# A nanobody against a Nocardia EndoU domain-containing protein

Our target is an EndoU domain-containing protein from Nocardia, with the sequence: MPNKTEFPDTDDWEDDKIIDRIVDVAKNPDQPPVLQDNGNWKVNGTRNGVQIEVIVAPDGSVVTGYPIGGEGVVRNDANGDPIK

We start from this nanobody, numbered sequentially along its chain: EVQLVESGGGLVQPGGSLRLSCTTSTSIFIFNTMGWYRQAPGKQRELVASITSSGSTNYADSMKGRFTISRDNARNTVFLEMNNLTTEDTAVYYCNARLAIGGDSSLDYWGQGTQVTVSS

Computed backbone of the complex, before any changes:
Amino acid sequence: MPNKTEFPDTDDWEDDKIIDRIVDVAKNPDQPPVLQDNGNWKVNGTRNGVQIEVIVAPDGSVVTGYPIGGEGVVRNDANGDPIK
Amino acid sequence: EVQLVESGGGLVQPGGSLRLSCTTSTSIFIFNTMGWYRQAPGKQRELVASITSSGSTNYADSMKGRFTISRDNARNTVFLEMNNLTTEDTAVYYCNARLAIGGDSSLDYWGQGTQVTVSS
């Protein structure tokens, strides 16, 4: 997927675990939340070796959650090819 | 475990109205988009309506302003109000909940469906 990061493709990162960890980071971030220019909050946390960034709307809803680094995380360039 | 439970389907006469409900087993706030899809016999599943966590709505063109999607965050429920029903609206209606997880990927959850039958 172009310009995107993906969670590890392992048993420890099945769909149910992804959502649980995103929710946990949203509720218990490792650092204080950072307000973005668009009014959303950015929160971060490391879970099971993966750094997770979660974007939270002002009403408390989760906009998205994605990995930004860590073991097994795949980064893709503008063409959708994995970055080595 | 995320579960979506639909209710409110049934038999209705043409011109009638129905209200569908979809309740999530977890907080509705973890989904950035929820919506309703339908599938008639022999046809592909199609979008009916969707609603974002901020309340922005999207409707398939064929709904002709007859359907209204809404959400009740305190009850973890999404509703579809269907008015002026015709036999063309007969289908199984499915609730969907979506969370974007980076890139173009998403986690999608589906209910088991509720039958709507419009018949005189």

Every structure and effect here is a prediction, and none rests on a binding measurement.

1. According to the structural model, mutating the nanobody's Phe31 to His, Gly103 to Lys and Leu107 to Tyr decreases binding. Originally, Phe31 and Leu107 lie against the target's helical Ile19, and Leu107 also reaches Asp15 and Ile18. The variant has no reliable pose. More polar side chains may suit this greasy surface poorly, or the new lysine may repel the target's Lys4. We keep the starting design.

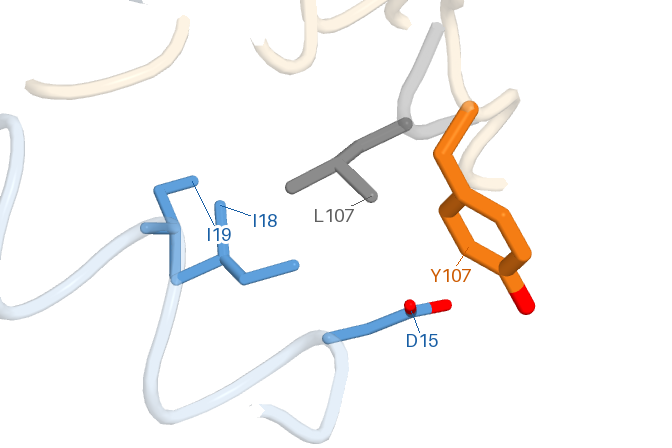
Leu107 to Tyr, overlaid on the earlier pose near Asp15, Ile18 and Ile19, with the old side chain gray, the new one orange and target residues blue. Dashes in these pictures mark polar contacts in a single prediction; the text goes by what most predictions agree on, which may be fewer bonds.

2. Relative to the running best, Phe29 to Thr with Ile101 to Met seems to leave predicted complex formation unaffected. Position 29 shifts its backbone hydrogen bond from the target's Val62 to Ser61, and Met101 settles against target Ile22, which Ile101 only grazes. The nanobody's N-terminal region gains contacts, but its Ala100 loses hydrogen bonds to the target's strand. These changes plausibly cancel, and we adopt neither mutation.

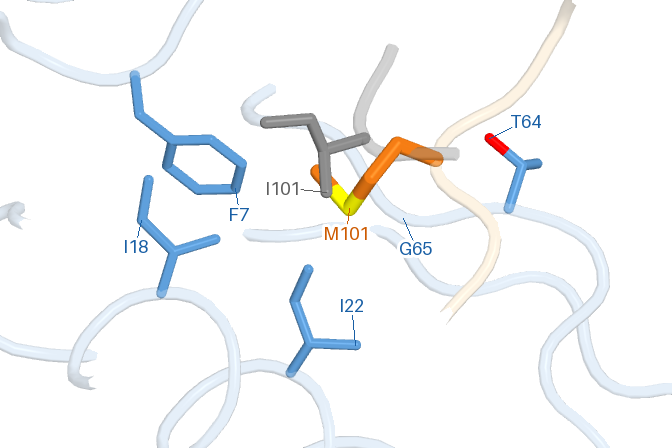
Ile101 to Met, with target Phe7, Ile18, Ile22, Thr64 and Gly65.

3. In silico, the Asn32 to Tyr variant's affinity declines relative to the running best. Asn32, in CDR1, rests against Val63 on the target's strand, whereas tyrosine yields no dependable pose. The ring is probably too bulky for this spot, so asparagine stays.

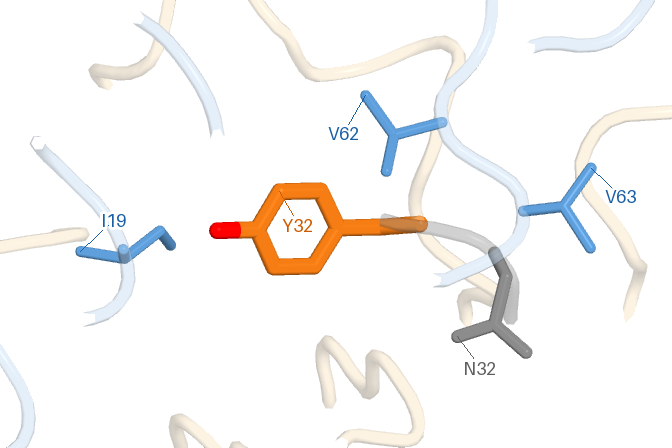
Asn32 to Tyr, overlaid on the earlier pose near target Ile19, Val62 and Val63.

4. The paired mutations Gly102 to Asp and Tyr109 to Phe compromise predicted affinity. In the running best, these CDR3 residues respectively skim the target's strand from Thr64 to Tyr66 and lean on its Ile19. The variant cannot be placed with confidence. Crowding at the strand or loss of the tyrosine hydroxyl could be responsible, and we discard both mutations.

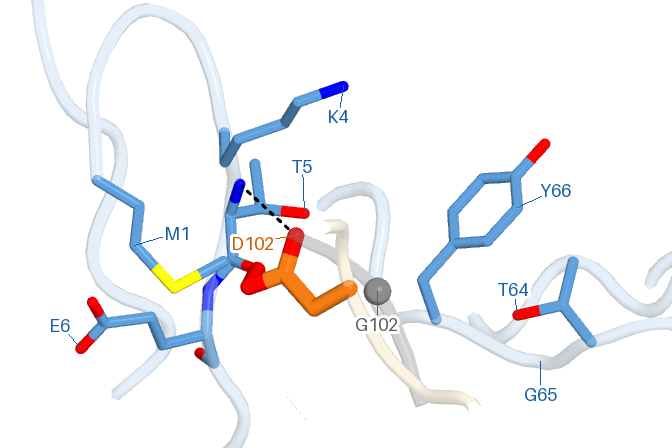
Gly102 to Asp, with target residues including Lys4, Thr64, Gly65 and Tyr66.

5. The variant combining Phe31 to Glu, Ser53 to Arg and Ala100 to Tyr, set against the running best, is a weaker predicted binder. Beforehand, Phe31 covers target Ile19, Ser53 in CDR2 hydrogen-bonds to target Ser61, and Ala100's backbone bonds to target Thr64 and Gly65. Afterward, no convincing pose emerges. A carboxylate against Ile19 looks unfavorable, though we cannot assign blame. The starting design stands.

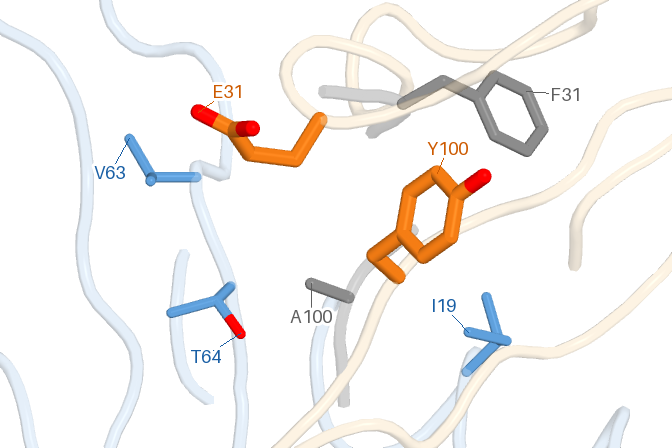
Ala100 to Tyr and Phe31 to Glu, with target Ile19, Val63 and Thr64.

6. According to the structural model, Ile101 to Val decreases binding. Ile101 only brushes the target's Phe7, Ile18, Ile22 and strand, yet shortening it leaves the pose uncertain. Such light contacts do not readily explain the loss, although reach toward that hydrophobic patch may matter. We retain isoleucine.

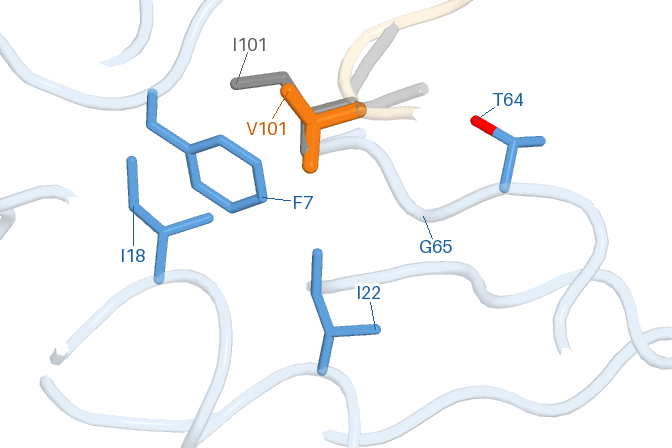
Ile101 to Val, with target Phe7, Ile18, Ile22, Thr64 and Gly65.

7. Relative to the running best, Phe29 to Trp appears to make no real difference to modelled complex formation. Tryptophan keeps the contact with target Ser61 and the backbone hydrogen bond to Val62, and extends to Gly60. This target loop apparently accommodates a larger ring without rewarding it, so Phe29 stays.

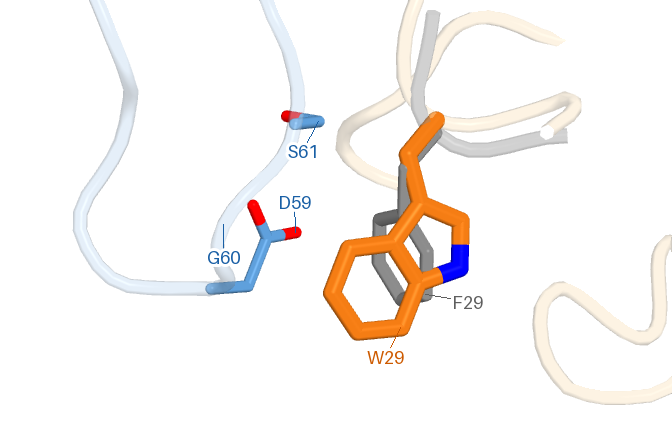
Phe29 to Trp, with target Asp59, Gly60 and Ser61.

8. In silico, the Gly103 to Asp variant's affinity improves over the running best. Glycine hardly reaches the target's Met1 and Lys4, and aspartate makes no persistent contact, so the benefit may be indirect. Nearby, the nanobody's Ala100 now nestles against target Thr64 and its Gly102 forms a backbone hydrogen bond with Gly65, although Leu99 and Leu107 shed some hydrophobic contact. Perhaps CDR3 sits better along the strand. This variant becomes the running best.

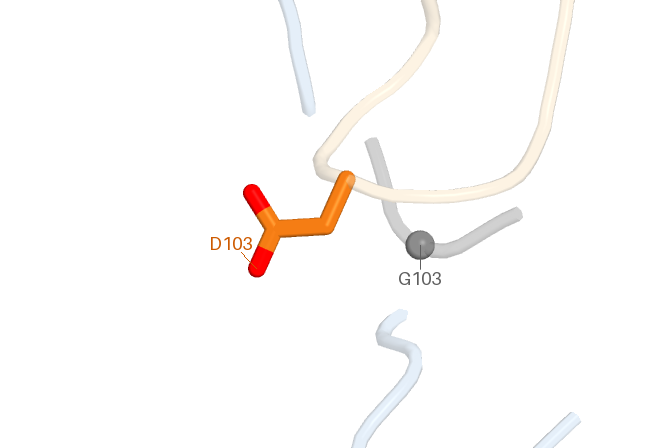
Gly103 to Asp, with the old binder overlaid on the new pose and no target residue close enough to draw.

9. Together, the mutations Phe29 to Tyr, Ile30 to Asn and Ala100 to Asn boost predicted affinity. Tyr29 reaches target Asp59, Asn30 keeps target Val23 but releases Ile19, and Asn100 preserves the backbone bonds to the strand. The nanobody's Leu99 gains contact with target Ile22 and Val62, and Ser53 regains its bond to Ser61, while Gly102 and Asp104 lose contacts. Better seating of Leu99 may help, but no single mutation earns the credit. We carry all three forward.

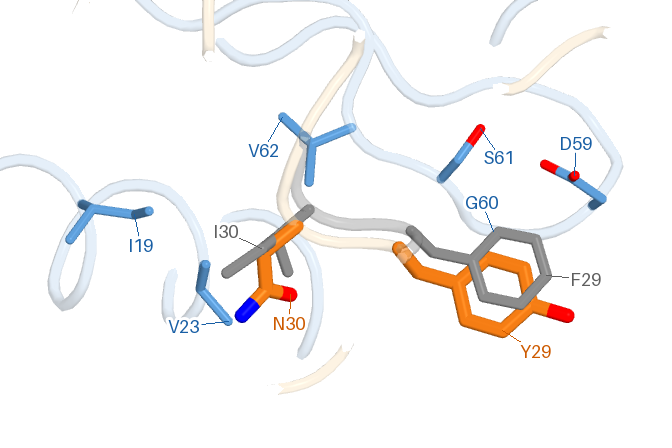
Phe29 to Tyr and Ile30 to Asn, with target residues including Ile19, Val23, Asp59 and Ser61.

10. The Ser53 to Gly and Ile101 to Arg variant, set against the running best, is predicted to be a much weaker binder, and its pose is unresolved. Glycine removes the hydroxyl available to target Ser61, while arginine puts a charge where Ile101 now meets target Phe7. Either could be costly, and we keep neither.

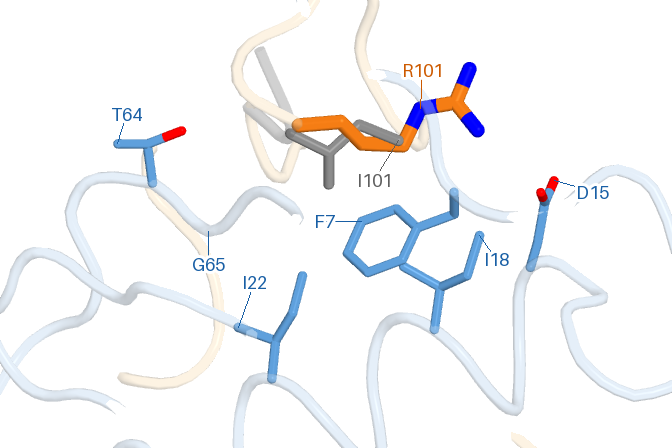
Ile101 to Arg, with target residues including Phe7, Asp15, Ile18 and Ile22.

11. According to the structural model, Leu99 to Ile sharply decreases binding. Leucine spans the target's Ile19, Ile22 and Val62, where helix meets loop. Isoleucine loses Ile22, and new hydrogen bonds from the nanobody's Asn100 and Gly102 to the strand do not compensate. Since these side chains are isomers, shape seems decisive: branching nearer the backbone probably fills the site less well. Leucine stays.

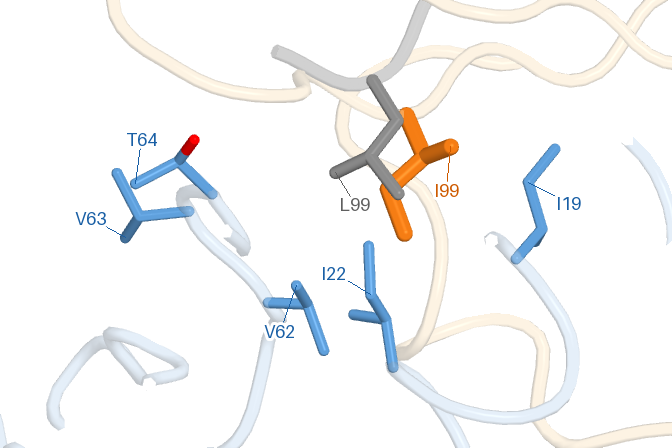
Leu99 to Ile, with target residues including Ile19, Ile22 and Val62.

12. Relative to the running best, Asn32 to Ser with Asp103 to Ser seems to favor complex formation in the model. Ser32 hydrogen-bonds to the backbone of target Val63, which asparagine merely rests against. Asp103, by now in a salt bridge with target Lys4, gives way to a serine that hydrogen-bonds to that lysine, and the nanobody's Asp104 recovers contact with target Met1. Small hydroxyl side chains may suit these polar partners, though their contributions are not separable. We adopt both.

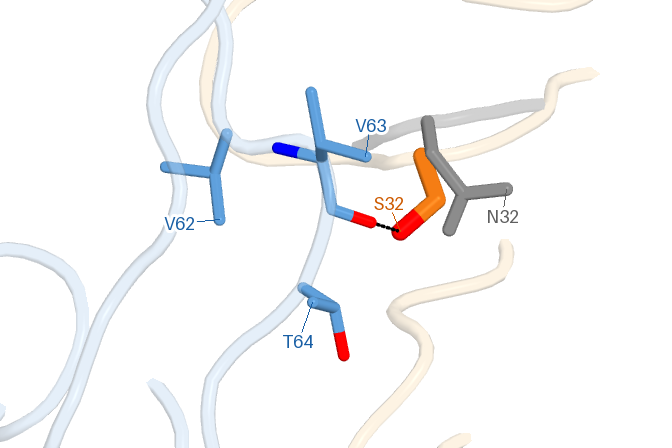
Asn32 to Ser, with target Val62, Val63 and Thr64.

13. In silico, the affinity of the Leu99 to Tyr and Asp104 to Asn variant falls far below the running best. Leu99's hydrophobic contacts and Asp104's contact with target Met1 give way to an uncertain pose. Given the isoleucine result, a poorly fitting ring at 99 is the likelier cause, but the lost charge could contribute. We drop both.

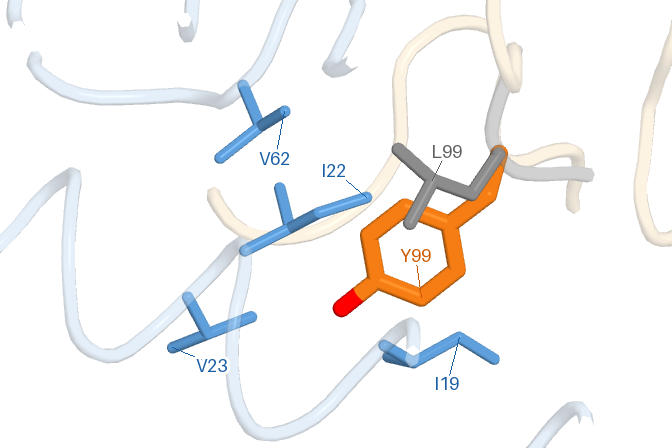
Leu99 to Tyr, with target Ile19, Ile22, Val23 and Val62.

14. The mutations Ser103 to Ile and Leu107 to Pro severely compromise predicted affinity, leaving no trustworthy pose. Isoleucine cannot supply serine's hydrogen bond to target Lys4. Proline may distort CDR3 and forfeit leucine's coverage of target Asp15, Ile18 and Ile19. The running best is unchanged.

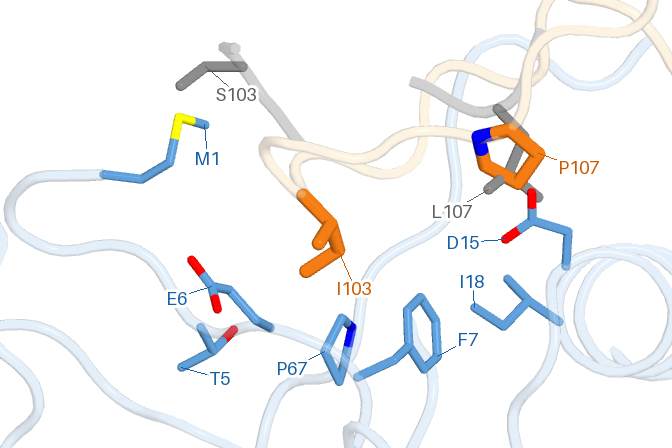
Ser103 to Ile and Leu107 to Pro, overlaid on the earlier pose near target residues including Met1, Phe7, Asp15 and Ile18.

15. The Asn100 to Tyr variant, set against the running best, is an equivalent binder in the prediction. Tyrosine loses some packing against target Thr64 but retains the backbone hydrogen bonds to Thr64 and Gly65. This position seems to work mainly through its backbone, hinting that the other mutations drove variant 5's decline, though the background differs. We keep Asn100.

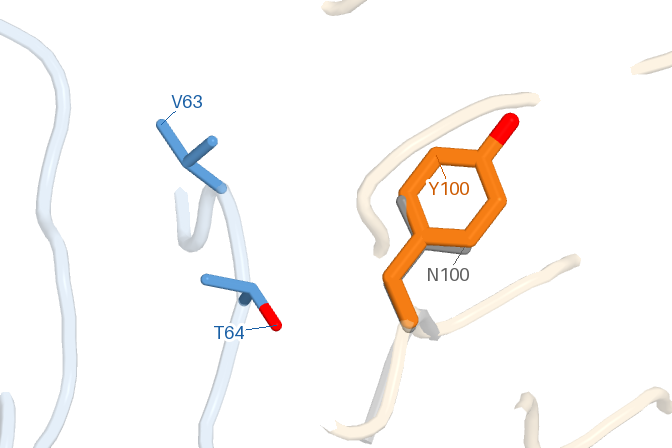
Asn100 to Tyr, with target Val63 and Thr64.

16. According to the structural model, Asn30 to Met with Ser105 to Met greatly decreases binding. Asn30 sits against target Val23 and Ser105 scarcely meets target Met1, while the variant finds no credible pose. Long side chains might crowd these sites, but the contacts do not settle the cause. Neither mutation is kept.

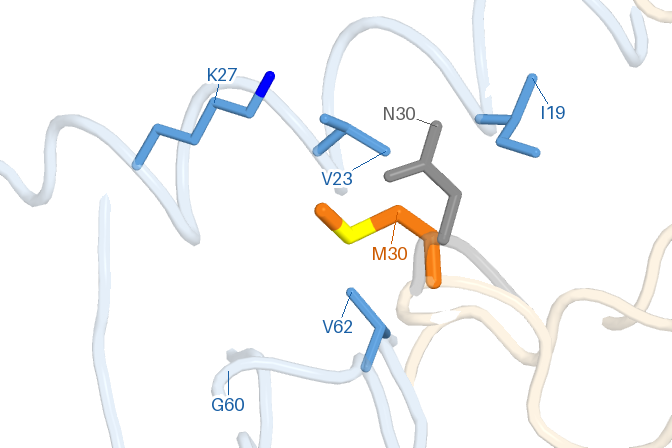
Asn30 to Met, overlaid on the earlier pose near target residues including Ile19, Val23 and Lys27.

The overall best is variant 12, with a confidently modelled interface and far better predicted binding than the start. It carries Phe29 to Tyr, Ile30 to Asn, Asn32 to Ser, Ala100 to Asn and Gly103 to Ser: EVQLVESGGGLVQPGGSLRLSCTTSTSIYNFSTMGWYRQAPGKQRELVASITSSGSTNYADSMKGRFTISRDNARNTVFLEMNNLTTEDTAVYYCNARLNIGSDSSLDYWGQGTQVTVSS

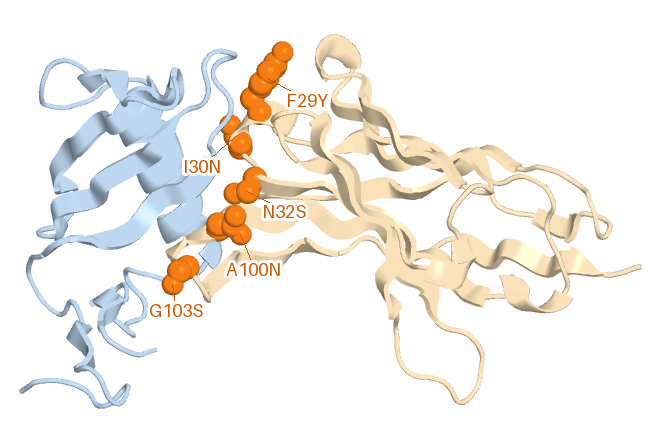
The final complex, with the target pale blue, the nanobody pale orange and side chains that differ from the start as orange spheres.

So what does this target want? The predictions favor well-fitted hydrophobic side chains over its Ile18, Ile19, Ile22 and Phe7: above all the nanobody's Leu99, accompanied by Phe31, Ile101 and Leu107. Along the target's Val62 to Gly65, they favor backbone hydrogen bonds from nanobody positions 29 and 100, where side-chain identity is more forgiving. Around this core, the preferred design uses serines at 32, 53 and 103 to bond with the target's Val63 backbone, Ser61 and Lys4, while its Tyr109 bonds to target Asp15 and Asp16.

The clearest things the predictions disfavor are reshaping Leu99, shortening Ile101 and placing a bulky ring at 32. Charges facing the hydrophobic surface and proline at 107 also look unwise, although that evidence comes only from combined mutations.